Changing a nanobody against a DUF1436 family protein

The target, a DUF1436 family protein from Pasteurellaceae: MSKSKNILIRKNKDVIVITYFLQGLLSMSDPEQKPIFLPVDVDDKVLGESVKEALLKSREIPLDEFYKIFNSGEVQLFSKKIEQQLQEHFGYKSRKAIYNTMDFLSVDMEEVFSIVPNHQDSLDGYTAVKKKDGTAIEFEYSLEISDEELGMKIREAFKYCTSIYRK

The starting nanobody: EVQLVESGGGLVQPGGSLRLSCAASGFTFKILLEYWVRQAPGKGLEWVSEIKGDNGKIKYPDSVKGRFTISRDNAKNTLYLQMNSLRPEDTAVYYCAKIVRVSSRELKEYRGQGTLVTVSS

The two are predicted to dock like this:
Amino acid sequence: MSKSKNILIRKNKDVIVITYFLQGLLSMSDPEQKPIFLPVDVDDKVLGESVKEALLKSREIPLDEFYKIFNSGEVQLFSKKIEQQLQEHFGYKSRKAIYNTMDFLSVDMEEVFSIVPNHQDSLDGYTAVKKKDGTAIEFEYSLEISDEELGMKIREAFKYCTSIYRK
Amino acid sequence: EVQLVESGGGLVQPGGSLRLSCAASGFTFKILLEYWVRQAPGKGLEWVSEIKGDNGKIKYPDSVKGRFTISRDNAKNTLYLQMNSLRPEDTAVYYCAKIVRVSSRELKEYRGQGTLVTVSS
């Protein structure tokens, strides 16, 4: 298991959502931390600050804590609450309306920031976008990158995301 | 019916070797992770090896790295743990487990009944 901190950034036509991850046997959403919600036109500096803050709150958890959370149903409930909040705020009529314009980025922080654009392979499912040689597209930046520059790089990385629901 | 059945545990001297097997049946779900965990007497569960379902990458904690080898025989639908250079602190009940995707929103862990490994002179 990697000891890197990681998060998920989701963006659709209406909102950017940053979810904190716990690092156990698998990465999973931290149900005790509310996501960061940002407007899609948020300032690059604020976007970069939010990404760095979320990464600092990401943590590795012991195996017994992983199983407690994994088996509790809290992660599924957390996911449903986010969807309900989005449906209420933006007026979405279905899960598909939330996700059909959504892009997913994975961001890791260890020795560098690593940004991986994802391919949406189901409504809320994703996997790394692959190059022709089968390796993931991955952008790496120094941990000393400014907040504004990180926000710019996040926006650029979203351009590489793909989806079975869009061409 | 989904089942995982471990076998191959037993008594072995320090420095010895054992190979654990985990026969799987009834799985129709996408496998995200296949792994071994162990529980020593009076202690909590400890992860000892894994194979990622999406890319086949294998990882070990430092405590067993270089001594333990996880492998899979797809034809037999069986997961193995080769344990070499065994130490008294490796004494534990060893469980094989899988995490699978049962639906778009639900992951599930299946774990076998365990097999006891005792390392003692």
């Amino acid at each position: 298991m990697s000891k890197s901190k990681n998060i998920l950034i989701r963006k659709n036509k209406d909102v950017i959502v940053i979810t904190y991850f716990l690092q156990g046997l698998l990465s999973m959403s931290d149900p005790e931390q509310k996501p960061i919600f940002l407007p899609v036109d948020v300032d690059d500096k604020v976007l970069g600050e939010s990404v760095k803050e979320a990464l600092l709150k990401s943590r590795e958890i012991p195996l017994d804590e992983f199983y407690k959370i994994f088996n509790s149903g809290e992660v599924q409930l957390f996911s449903k609450k986010i969807e309900q909040q989005l449906q209420e705020h933006f007026g979405y009529k279905s899960r598909k309306a939330i996700y059909n314009t959504m892009d997913f980025l994975s961001v890791d922080m260890e020795e560098v920031f690593s940004i991986v654009p994802n391919h949406q392979d189901s409504l809320d499912g994703y996997t790394a976008v692959k190059k022709k040689d089968g390796t993931a597209i991955e952008f790496e930046y120094s941990l000393e990158i400014s907040d504004e520059e990180l926000g710019m790089k996040i926006r650029e990385a979203f351009k590489y995301c793909t989806s079975i629901y869009r061409k | 019916e989904v089942q995982l059945v471990e076998s191959g545990g037993g008594l072995v001297q320090p420095g010895g070797s054992l190979r654990l097997s985990c026969a799987a049946s009834g799985f129709t779900f996408k496998i995200l992770l296949e792994y071994w965990v162990r529980q020593a007497p009076g202690k909590g569960l400890e992860w000892v090896s894994e194979i990622k379902g999406d890319n086949g990458k294998i990882k070990y904690p430092d405590s067993v790295k270089g001594r333990f080898t996880i492998s899979r025989d797809n034809a037999k639908n069986t997961l193995y743990l080769q344990m070499n250079s065994l130490r008294p602190e490796d004494t534990a009940v060893y469980y094989c487990a899988k995490i699978v995707r049962v639906s778009s929103r639900e992951l599930k862990e299946y774990r076998g009944q365990g097999t006891l490994v005792t390392v003692s002179s």

The site combines nonpolar and charged surfaces. The target presents Leu25 and Leu26 on a loop, near the helical aromatic residues Phe66, Tyr67 and Phe70. Its charged residues include Lys80, Glu83 and Arg95 in helices, Asp121 in a strand and Asp124 in a loop. Numbering runs sequentially along each chain and follows no antibody scheme. All structures and outcomes here are computed predictions, untested by experiment. Each trial makes one change to the parent, the best design up to that point.

1. What does I99R, in the binder's CDR3, do? The variant is predicted to bind far more weakly, and the parent stays. Ile99 nestles among the target's Leu25, Leu26, Phe66 and Phe70, whereas the arginine variant cannot be placed reliably. A charged group is probably costly to bury in such nonpolar surroundings.

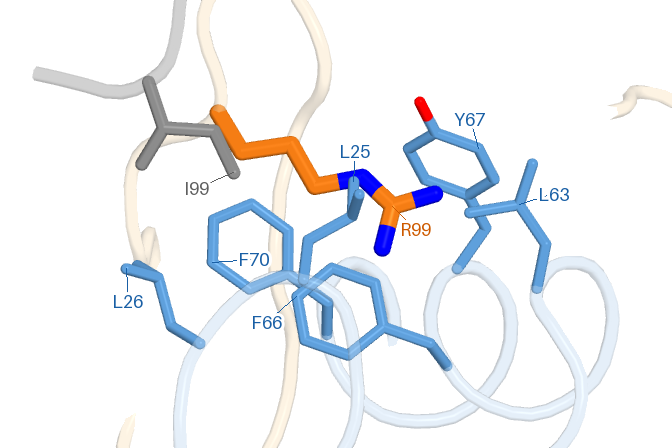
I99R is laid onto the parent's pose, with the old side chain in gray, the new one in orange and target residues, including Leu25, Leu26, Phe66 and Phe70, in blue. Only one of the repeated predictions is pictured each time, with dashes for its possible hydrogen bonds; a bond that most other predictions lack is treated as absent in the text.

2. How does E109D, which shortens an acidic CDR3 side chain, fare? Predicted binding is far weaker, so the change is dropped. Glu109 lies against the target's Tyr67 and hydrogen-bonds to it, but with aspartate no dependable binding arrangement emerges. The charge is the same, which suggests that glutamate's extra methylene is needed to reach the tyrosine.

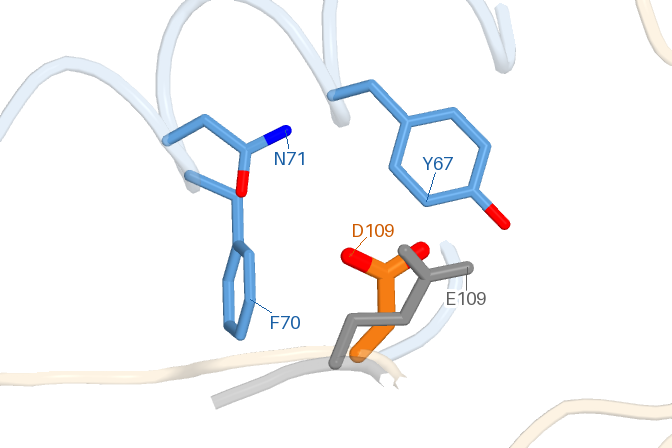
E109D is overlaid on the parent's pose beside the target's Tyr67, Phe70 and Asn71.

3. What happens when R105D reverses a charge in CDR3? The variant is predicted to bind about as tightly as the parent, which is retained. Arg105 forms a salt bridge with the target's Glu83 but also presses against the like charges of Lys80 and Arg95. Aspartate exchanges all this for a salt bridge with Arg95, and the gains and losses may cancel.

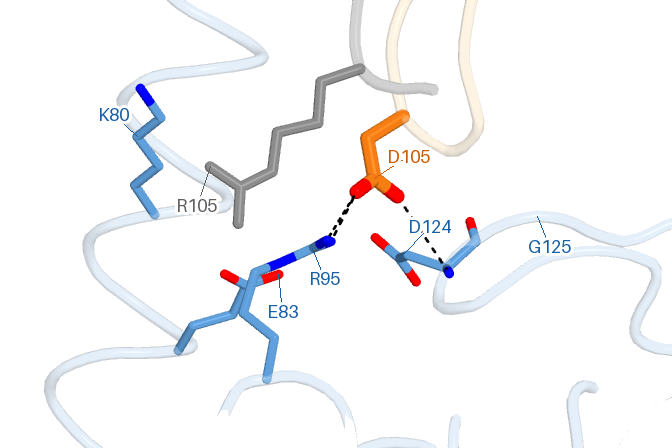
R105D is shown with the target's Lys80, Glu83, Arg95 and Asp124.

4. What comes of L32S, in CDR1? It is predicted to bind more weakly and is set aside. Leu32 rests against the target's Leu26, while the serine variant's placement is uncertain. A small, polar side chain probably cannot replace that hydrophobic contact.

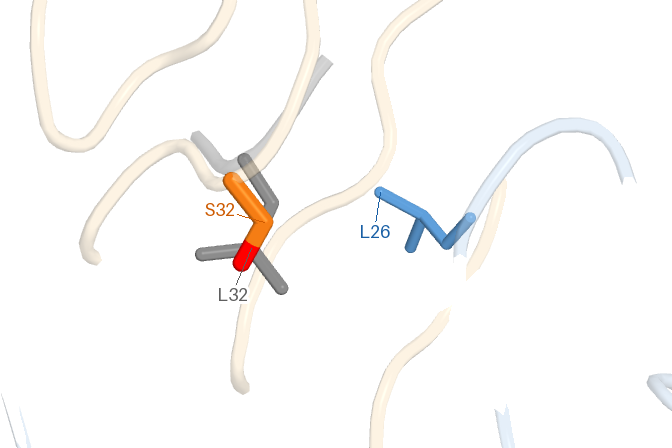
L32S is shown beside the target's Leu26.

5. How does the neighbouring CDR1 change L33I compare? Predicted binding is essentially unchanged, and the parent keeps leucine. Leu33 contacts the target's Leu25, and isoleucine touches both Leu25 and Leu26. The isomers seem to serve this nonpolar loop equally well, so an added contact need not mean a gain.

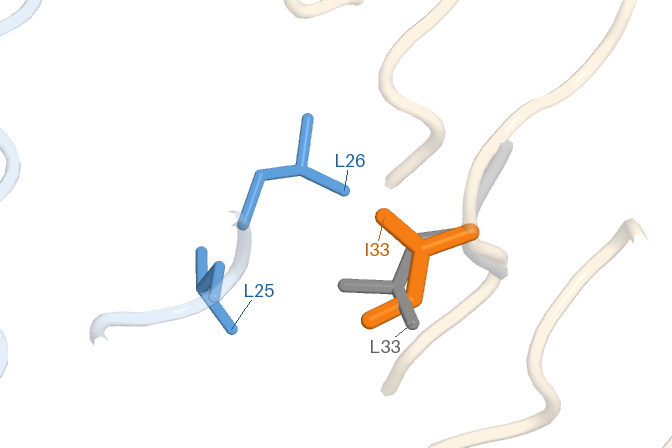
L33I is shown near the target's Leu25 and Leu26, with the parent laid onto the new pose.

6. Back at CDR1 position 32, what does L32V do? The variant is expected to bind much like the parent and is not adopted. Valine preserves leucine's contact with the target's Leu26. Taken with the serine result, this suggests that nonpolar character matters more here than leucine's full length.

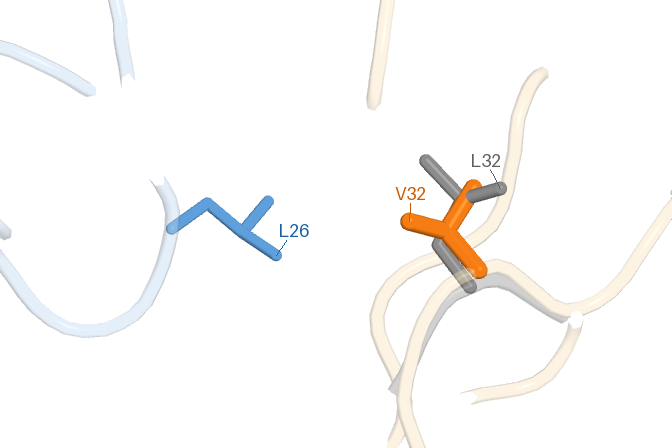
L32V appears next to the target's Leu26.

7. What is the effect of Y35R, also in CDR1? It is predicted to bind far more weakly, so tyrosine stays. Tyr35 leans on the target's Leu25 and hydrogen-bonds to Tyr67, and the variant yields no trustworthy model of the complex. Arginine can make hydrogen bonds too, but it removes the aromatic ring and probably brings charge too close to a hydrophobic surface.

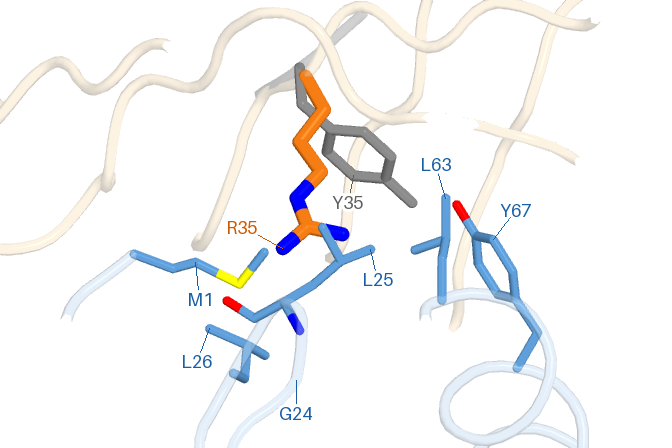
Y35R is laid onto the parent's pose among the target's Leu25, Leu26, Leu63 and Tyr67.

8. How does the design respond to K108Y, in CDR3? Modelled binding becomes far weaker, and the change is discarded. Lys108 only grazes the target's Phe70, yet the tyrosine variant has no well-defined position on the target. So slight a contact does not explain the loss, though an effect on the shape of CDR3 is possible.

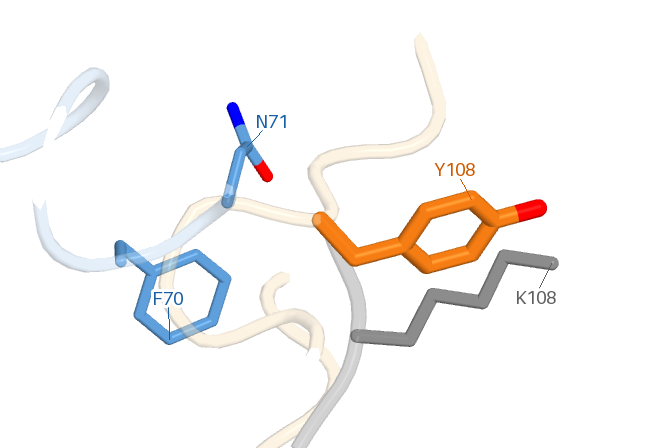
K108Y is overlaid on the parent's pose near the target's Phe70 and Asn71.

9. What follows when S103G removes a CDR3 side chain? Predicted affinity stays about level, and the parent is kept. Neither serine nor glycine makes a lasting contact with the target. The loop apparently tolerates both the lost hydroxyl and glycine's greater flexibility.

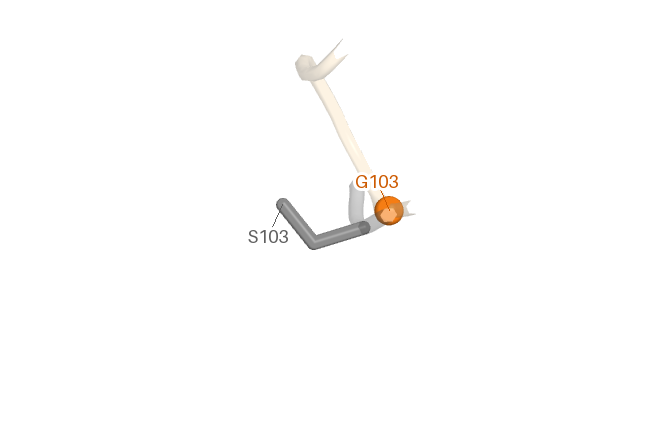
S103G is shown with no target residue close enough to be drawn.

10. What does I99Q, a neutral polar change in CDR3, do? The variant is predicted to bind far more weakly, and isoleucine remains. Where Ile99 sits against the target's Leu25, Leu26, Phe66 and Phe70, glutamine gives no reliable fit. Since arginine fares similarly, the difficulty seems to be polarity in general, whether charged or not.

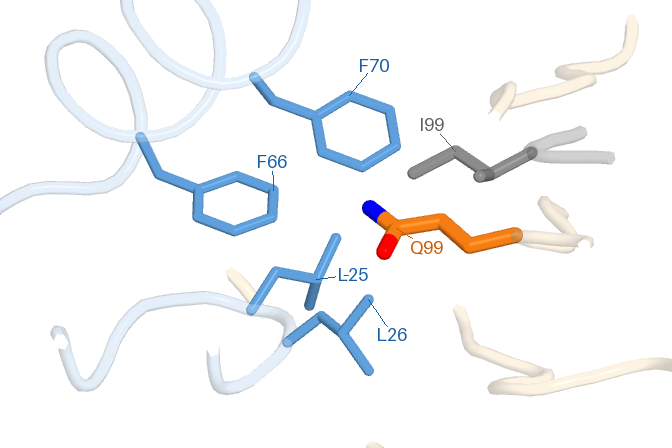
I99Q is shown with the target's Leu25, Leu26, Phe66 and Phe70.

11. How does S104D, which adds a negative charge to CDR3, fare? It is predicted to bind far more tightly and becomes the new parent. Ser104 merely brushes the target's Arg95 and Asp124. Aspartate forms a salt bridge with Arg95, settles against Asp124 and hydrogen-bonds to that residue's backbone. The gain probably comes from a carboxylate finding both an opposite charge and a backbone partner.

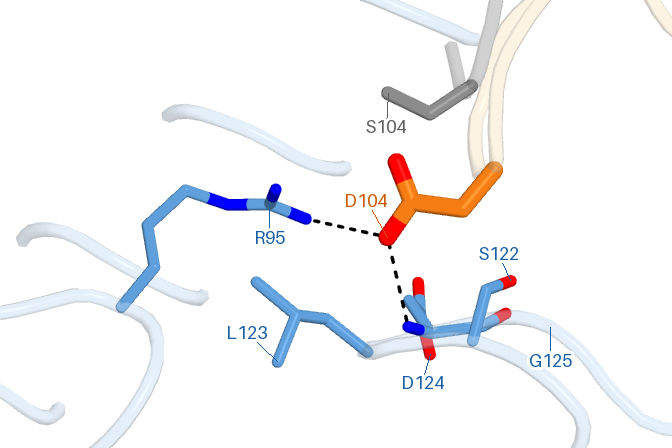
S104D is shown with the target's Arg95 and the stretch from Ser122 to Gly125.

12. What happens with L107K, further along CDR3? This variant is predicted to bind more tightly and takes over as the parent, carrying Asp104 with it. Both leucine and lysine lie against the target's Phe70, so the contacts alone do not explain the gain. Lysine's hydrocarbon stem may cover the ring while its charged tip stays in water.

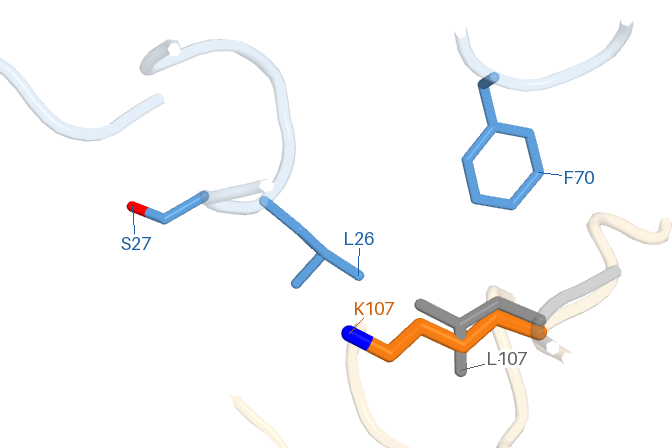
L107K is shown with the target's Leu26, Ser27 and Phe70.

13. On this parent, what does the CDR3 change R105V do? Predicted binding is about the same, so arginine is retained. Valine only skims the target's Gln76 and Arg95, giving up the salt bridge to Glu83 along with the close approach to the positive Lys80 and Arg95. As with R105D, arginine's attractions and repulsions appear roughly balanced.

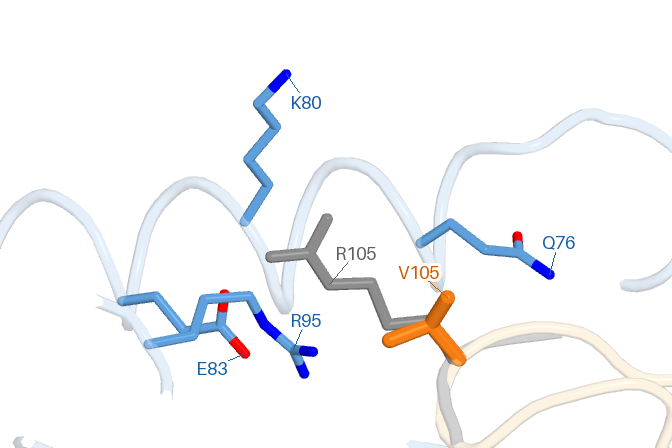
R105V appears with the target's Gln76, Lys80, Glu83 and Arg95.

14. How does I99M, in CDR3, compare with the parent? It is predicted to bind about equally well and is not carried forward. Methionine keeps isoleucine's contacts with the target's Leu26, Phe66 and Phe70 but loses Leu25. Elsewhere, the binder's Lys107 gains a contact with Leu26, and its Tyr35 loses the hydrogen bond to the target's Tyr67. Unlike arginine and glutamine, methionine is nonpolar, which probably explains why it is tolerated.

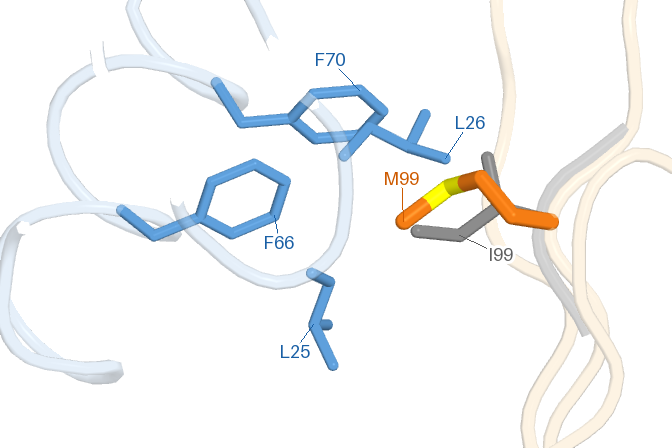
I99M is shown among the target's Leu25, Leu26, Phe66 and Phe70.

15. What is the effect of K108N, in CDR3? The variant is predicted to bind far more weakly, and the parent stands. Lys108 has only a glancing contact with the target's Phe70, but the asparagine variant cannot be positioned with any certainty. The contacts again leave the loss unexplained. Both tyrosine and asparagine lack lysine's charge and long flexible chain, either of which might help support the loop.

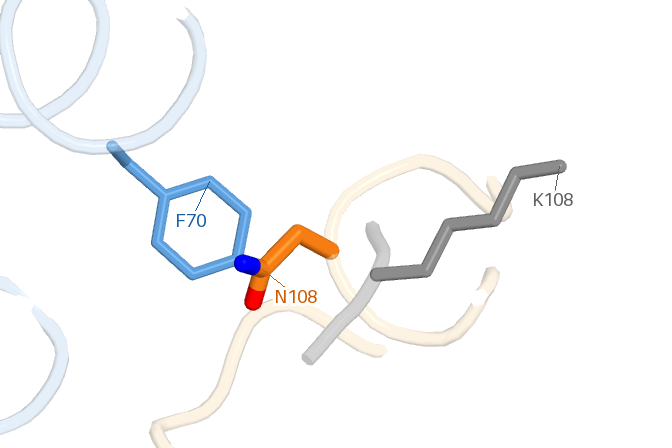
K108N is laid onto the parent's pose beside the target's Phe70.

The best design overall carries S104D and L107K, and is predicted to bind far more tightly than the starting nanobody: EVQLVESGGGLVQPGGSLRLSCAASGFTFKILLEYWVRQAPGKGLEWVSEIKGDNGKIKYPDSVKGRFTISRDNAKNTLYLQMNSLRPEDTAVYYCAKIVRVSDREKKEYRGQGTLVTVSS

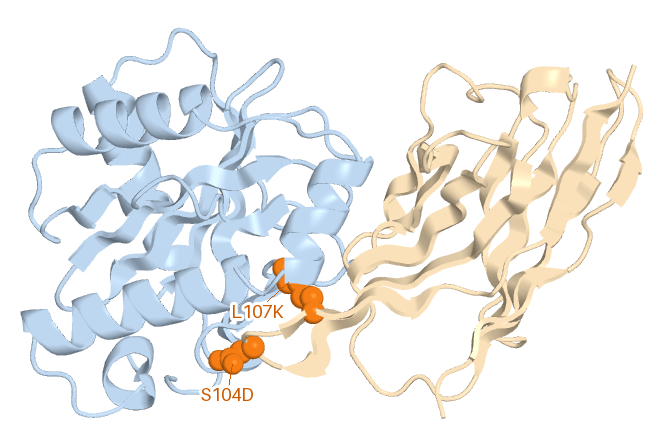
The whole final complex is shown with the target in pale blue, the binder in pale orange and the side chains that differ from the start as orange spheres.

Its interface is modelled with confidence. The binder's Lys30 and Arg101 form salt bridges with the target's Asp121, and Lys30 also hydrogen-bonds to Thr127. From the framework, Leu45 and Arg111 engage the target's Tyr67, while Trp47 covers its Met1 and Leu25. No trial tests these binder positions.

For this target, the predictions favor a hydrophobic centre over Leu25, Leu26, Phe66 and Phe70. On the binder, that means isoleucine or methionine at 99, leucine or valine at 32, and leucine or isoleucine at 33. They also favor Tyr35 and the full length of Glu109 facing the target's Tyr67, aspartate at 104 to meet its Arg95 and the Asp124 backbone, and lysine at 107 and 108. Binder positions 103 and 105 tolerate the alternatives tried. The changes to avoid are polar or charged side chains at 99, serine at 32, arginine at 35, a shorter acid at 109, and tyrosine or asparagine in place of Lys108, however little that residue touches the target.